# Substitutions in a minibinder against a bacterial DnaJ domain protein

The target is a bacterial heat shock protein DnaJ domain protein.

Target sequence: MLSFDTLMKAKTLLGLSDKATLFDIKSRYKSMMQQWHPDKHPEDPETAHAMSTQINEAYAILLEYCSNYEYNLDENFLKEQTLTPQEWWAKKFGGR

Starting binder: GPPPSAAELAAFRKNMAIVNKARKAKGKPEMSLEELLEAYKNGKLFPLDVEEKYEFSDEEADALVLVIVKYAPYFP

Modelled complex:
Amino acid sequence: MLSFDTLMKAKTLLGLSDKATLFDIKSRYKSMMQQWHPDKHPEDPETAHAMSTQINEAYAILLEYCSNYEYNLDENFLKEQTLTPQEWWAKKFGGR
Amino acid sequence: GPPPSAAELAAFRKNMAIVNKARKAKGKPEMSLEELLEAYKNGKLFPLDVEEKYEFSDEEADALVLVIVKYAPYFP
């Protein structure tokens, strides 16, 4: 089970906003892994490895969070969420 | 810590299979979790490199990260 502390540390380490898609999470992960690639830190490879390790840990935590997230797939919910503005208006106030 | 649940063990096996299938497609031998962890600890396996150098897909690279990070505590 993921804890609040674990999730907040992962979010903070990757510099994620309060709203982020999986694409955003992967983009931040890749950007930070490129920054800490050992080839870019030849004079201190141990620090680069330590940073990349923490980045991998944060990313794995967020992948688990996303993979276990339960989306609402109820038929009525999905119909409501995909209504065009016209359909929504018609359903709410239809028949004039 | 506690042993993995049946679901966690199944997820581990699925992700290991993804990694080793991708390695085999590139002509590399299969690796155990212990071998992957040793390569990772020694800096010989950098997860970002597998997408760029070895043309792993995003899914294959994610599987590698999950086996190294999530499942390492179950297999010291």

All structures and binding outcomes described here are computed predictions, and none is an experimental measurement.

## Binder helices 2 and 4

Y40L, in helix 2 of the binder, is predicted to impair binding severely. In the starting design, which serves as the parent, Y40 hydrogen bonds to target T53 and N56. Leucine has no hydroxyl to offer these polar side chains, and the model finds no reliable placement for the mutant. This parent may depend on those bonds to hold its position.

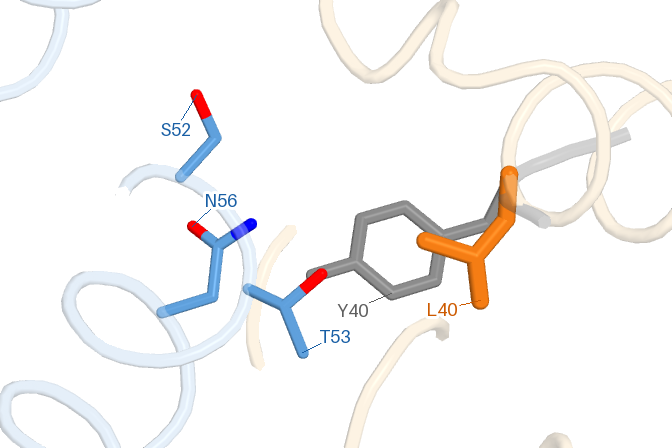
Y40L near target S52, T53 and N56, with the old side chain in gray, the new one in orange and target residues in blue. The close-ups each come from a single predicted structure, whose polar contacts are dashed; only those that persist from model to model count as bonds in the text.

D62M, in helix 4, is strongly disfavored by the calculation. Binder D62 forms a salt bridge with target K26, hydrogen bonds to Y59 and rests against Y59 and L63. The mutant's docking is uncertain, but losing the carboxylate is a plausible cause, since methionine can neither pair with a lysine's charge nor accept a strong hydrogen bond.

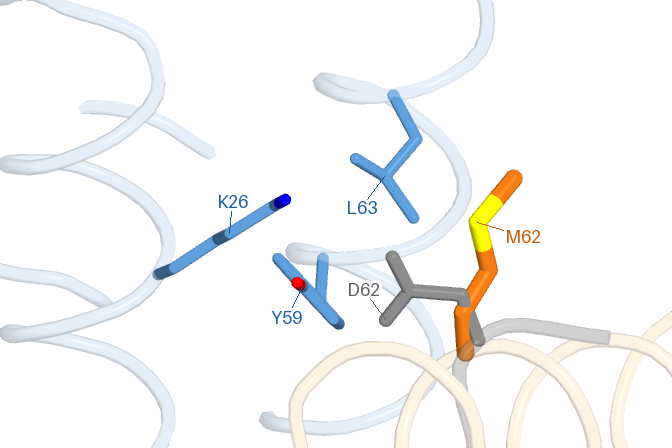
D62M with target K26, Y59 and L63.

V69P is predicted to bind worse than the parent. Binder V69 lies against target N56, E57 and A60, while the proline mutant has no well-defined bound position. Proline lacks the backbone NH that a helix uses for hydrogen bonding, so it may distort this stretch of helix 4.

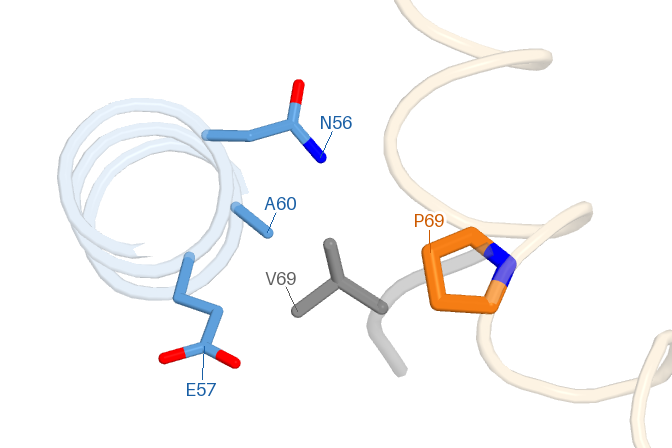
V69P with target N56, E57 and A60.

D62E is computed to be unfavorable. The charge remains and the side chain grows by one methylene, yet the model cannot place the binder with confidence. Taken with D62M, this suggests that reaching target K26 and Y59 together calls for both the charge and the short length of aspartate.

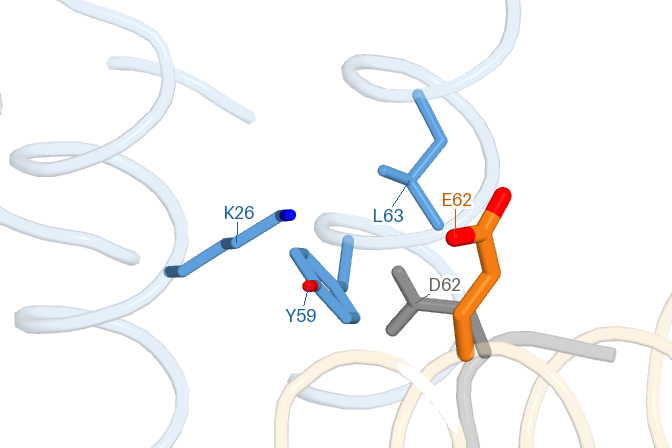
D62E with target K26, Y59 and L63.

L66W is predicted to impair binding. Binder L66 makes nonpolar contact with target A60 and L63, and no dependable complex emerges with tryptophan in its place. The rigid double ring may be too bulky to fit between helix 4 and the target helix.

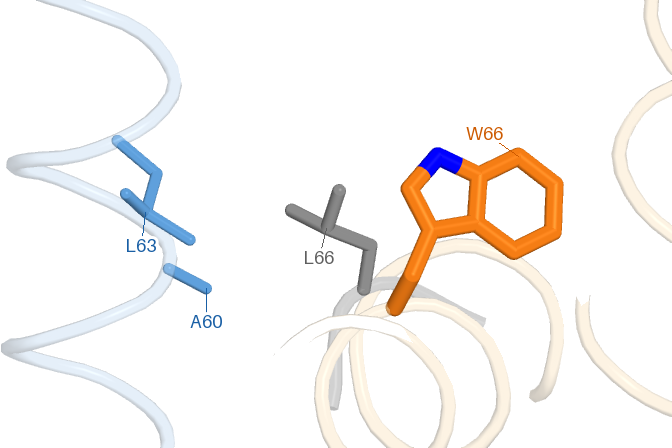
L66W with target A60 and L63.

## Binder helix 3 beside target Y29 and K30

E51M is predicted to bind much better. Binder E51 forms a salt bridge with target K30, whereas M51 settles against the aromatic ring of Y29, a suitable partner for a flexible nonpolar chain. Elsewhere, binder V65 gains contact with target Y29 and N56, binder D58 comes to rest against K26, and binder E52 loses its hydrogen bond to Q34.

The gain may come from this closer seating of helix 4 as much as from the methionine itself. The lost salt bridge may also be cheap to give up, since binder D58 still pairs with target K30. The E51M mutant becomes the parent.

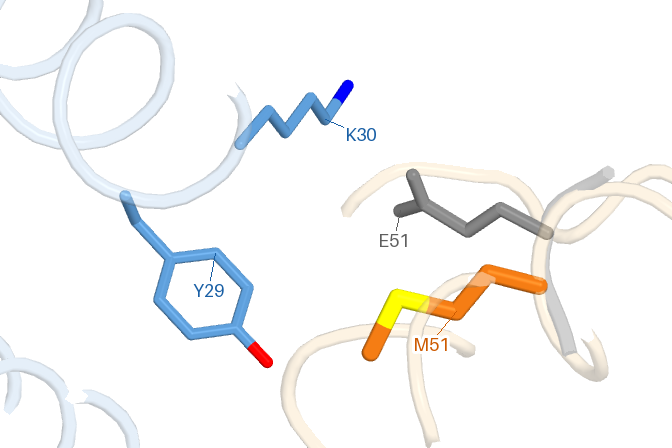
E51M with target Y29 and K30.

## The periphery of the interface

A72R leaves predicted binding about the same. Binder A72, in helix 4, has no persistent contact with the target, while the longer arginine reaches target E57 and forms a salt bridge. At the edge of an interface, such a pair may only repay the cost of shedding water and ordering a long side chain. The substitution is not kept.

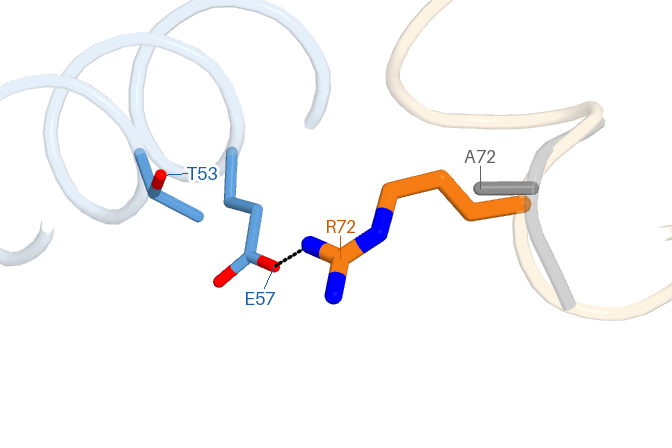
A72R with target T53 and E57.

N15D, in helix 1, is computed to be neutral and is also left behind. Neither residue holds a contact with the target, but the modelled interface shifts. Binder F46 gains target H49 and loses M33, and binder Y40 loses its hydrogen bonds to T53 and N56. Their loss without a penalty suggests that this parent does not rely heavily on them.

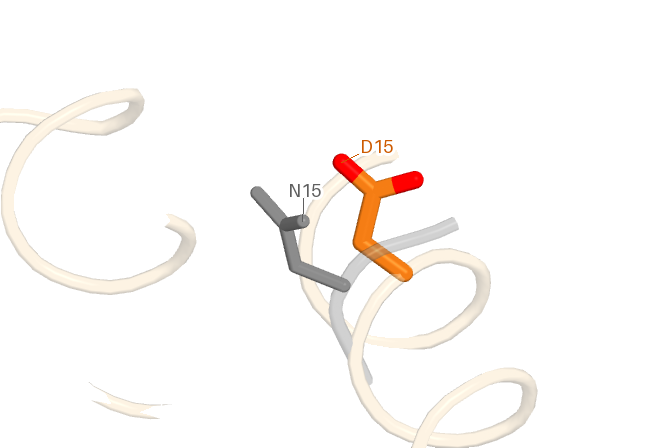
N15D, with the old binder laid onto the new pose and no target residue close enough to draw.

## Binder helix 3 and the preceding loop

D49M is predicted to bind much worse. Binder D49, in helix 3, lies against H37 in a target loop and hydrogen bonds to it. Methionine gives up both interactions and only grazes target D39.

Other contacts move too. Binder Y40 trades its bond to target T53 for a backbone hydrogen bond with H49, and binder P47 and M51 lose M33 and Y29, respectively. Binder V65 and K70 gain contacts with target A60 and E64, which apparently do not compensate. A short hydrogen bond acceptor facing target H37 seems to help hold the whole arrangement.

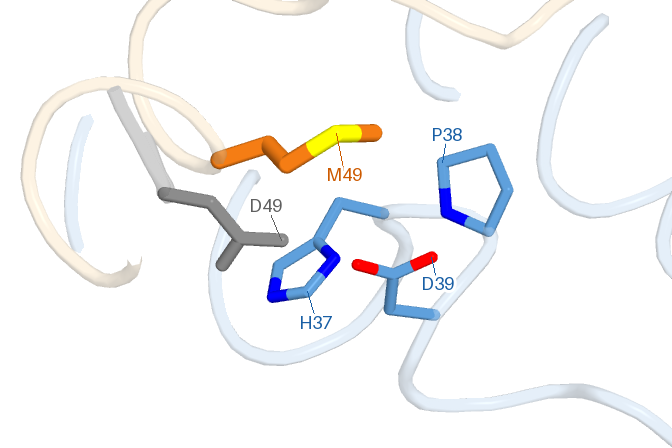
D49M with target H37, P38 and D39.

L48M is computed to be highly unfavorable, although it exchanges one nonpolar residue for another. Binder L48 sits against target M33 and Q34, and M48 keeps both while adding K30. However, binder M51 moves from target Y29 to K30, binder P47 loses M33, and binder Y40 loses its bond to T53. The branched shape of leucine may seat helix 3 in a way that the longer, more flexible methionine cannot.

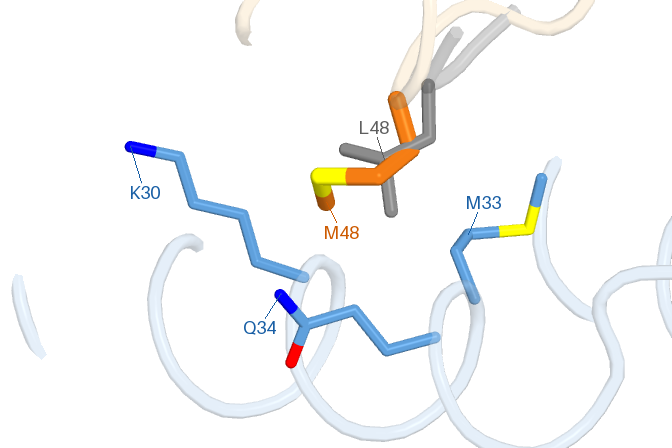
L48M with target K30, M33 and Q34.

F46H is disfavored by the calculation. From the binder's loop, F46 spans target M33, H37, P38 and S52, whereas histidine reaches only M33 and H37. Binder M51 again shifts from target Y29 to K30, binder V65 also loses Y29, and binder D58 no longer rests against K26. The smaller, more polar ring probably fills this site less well, with effects that spread to helix 4.

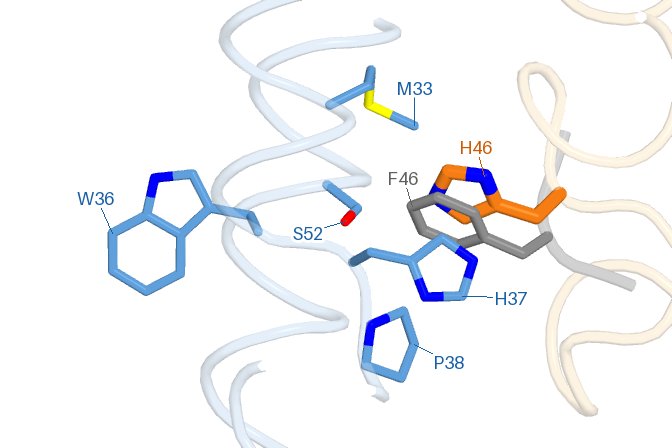
F46H with target M33, W36, H37, P38 and S52.

## Binder helix 1 and the face of helix 4

A7K makes essentially no difference to predicted binding. Neither alanine nor lysine at this helix 1 position has a lasting contact with the target, so the added charge has no evident partner. The parent still carries E51M alone.

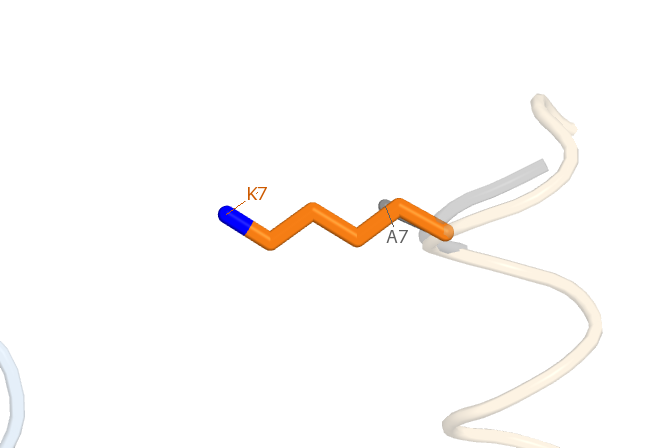
A7K, with no target residue close enough to draw.

L66H is predicted to bind about as well as the parent and is not carried forward. Histidine gives up the leucine's contacts with target A60 and L63, and binder V65 loses N56. These contacts therefore seem dispensable here. The earlier penalty for tryptophan may reflect excess bulk, though that mutant comes from a different parent.

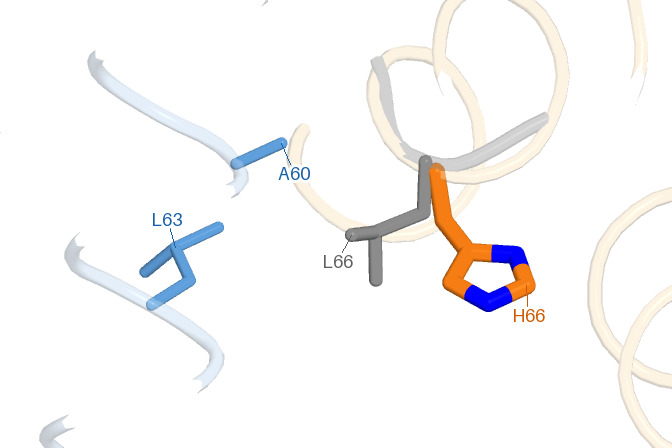
L66H with target A60 and L63.

D58Y is predicted to impair binding greatly. Binder D58, in helix 4, leans on target K26 and forms a salt bridge with K30. Tyrosine keeps the first contact but loses the charge pair. Since E51M has already removed another partner of target K30, this loss may be especially costly, and the large ring may also fit poorly.

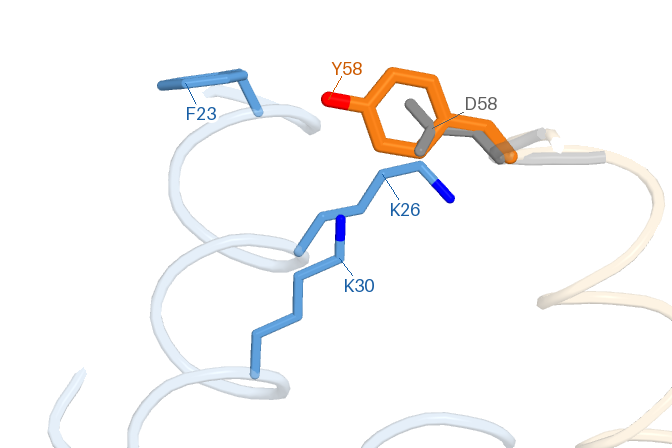
D58Y with target F23, K26 and K30.

A61E is favored by the calculation. Binder A61 makes no sustained contact, but glutamate extends from helix 4 to form salt bridges with both target K26 and K30. Binder D58 now engages K26 through a salt bridge and a backbone hydrogen bond instead of simple packing, while binder L66 loses target A60.

Unlike the arginine at position 72, this charge joins a network of neighboring charges and serves two lysines, which may explain the benefit. The parent is now E51M/A61E.

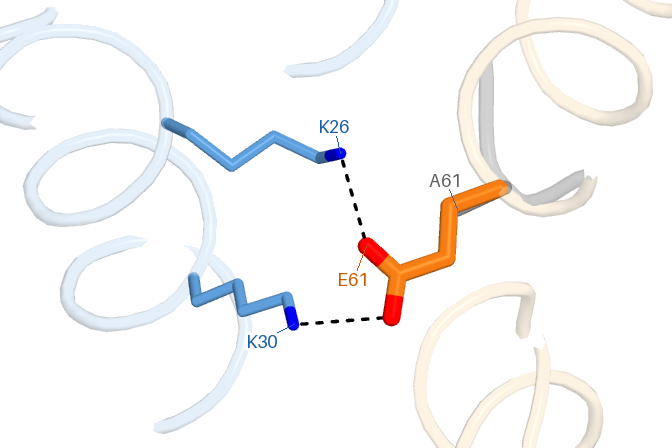
A61E with target K26 and K30.

## Binder helix 2 and the region of target K26

Y40L, made this time in the E51M/A61E parent, is predicted to improve binding. The tyrosine's hydrogen bonds to target T53 and N56 disappear, and leucine only brushes H49. Binder K41 gains a backbone hydrogen bond with target H49, binder L66 regains A60, and binder M51 loses Y29.

The same substitution is heavily disfavored in the starting design, so its effect depends on the rest of the binder. Perhaps E51M/A61E steadies the complex enough for helix 2 to give up the tyrosine's bonds and settle differently, although the contacts do not establish this. Y40L/E51M/A61E becomes the parent.

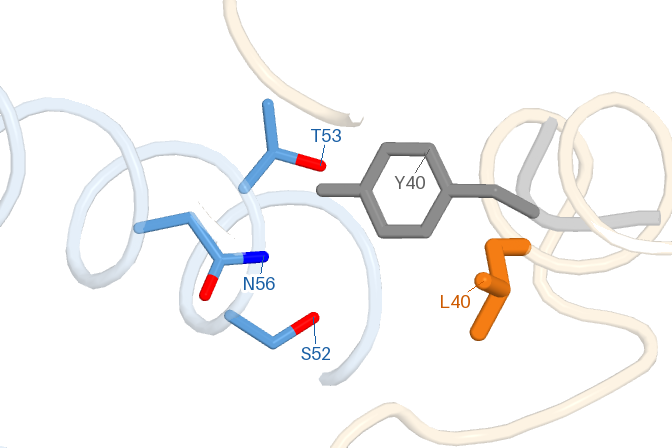
Y40L in the E51M/A61E parent, with target S52, T53 and N56.

D58E is predicted to bind worse. Like the aspartate it replaces, binder E58 makes a salt bridge and a backbone hydrogen bond with target K26, so the contacts do not explain the result. As at position 62, keeping the charge is not sufficient, and the substitution is dropped.

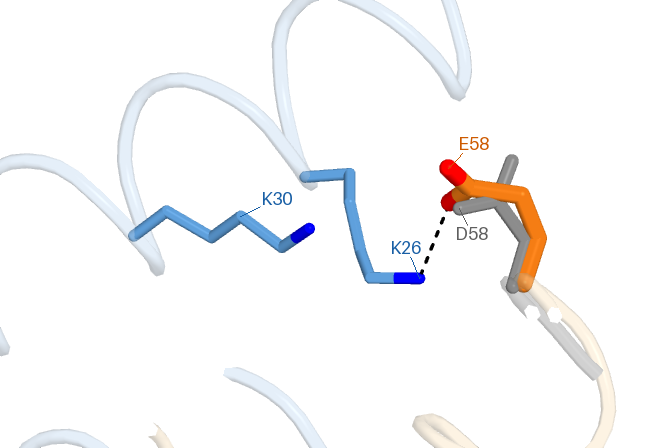
D58E with target K26 and K30.

## The interface as a whole

The best design is Y40L/E51M/A61E. It is predicted to bind much better than the starting design, and its interface is modelled with confidence.

Final binder: GPPPSAAELAAFRKNMAIVNKARKAKGKPEMSLEELLEALKNGKLFPLDVMEKYEFSDEEEDALVLVIVKYAPYFP

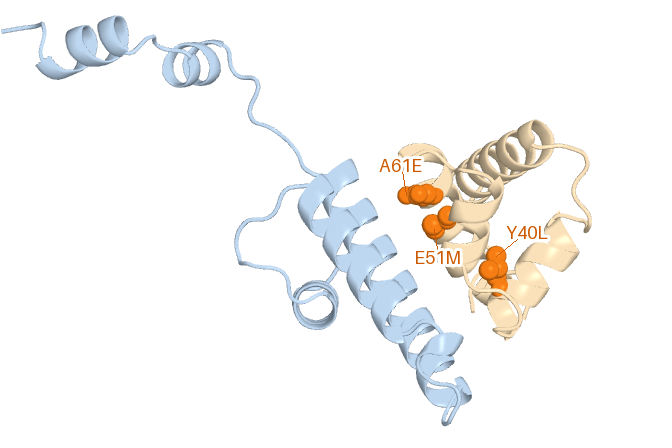
The final complex, with the target in pale blue, the binder in pale orange and the side chains that differ from the start as orange spheres.

At target K26 and K30, the predictions favor a cluster of acidic residues on binder helix 4. Glutamate at 61 reaches both lysines, while 58 and 62 prefer aspartate, with D62 also bonding to target Y59. Uncharged replacements at 58 and 62 are strongly disfavored, and even glutamate is unfavorable.

Around target M33, Q34, H37 and P38, the calculation favors phenylalanine at binder position 46, leucine at 48 and aspartate at 49, with P47 also resting on M33. Histidine at 46 and methionine at 48 or 49 are best avoided. Along the target surface formed by Y29, N56, Y59, A60 and L63, binder V65, L66 and V69 supply compact nonpolar side chains. Position 66 tolerates histidine, but tryptophan there and proline at 69 are disfavored.

Methionine is favored over glutamate at binder position 51, although its contact with target Y29 does not persist in the final complex. Leucine at 40 is favored only in the parent carrying E51M/A61E, where it lets go of the tyrosine's bonds and neighboring K41 bonds to target H49. The charges tried at binder positions 7, 15 and 72 bring no predicted gain, so the predictions favor placing an added charge where it can meet target K26 and K30 together.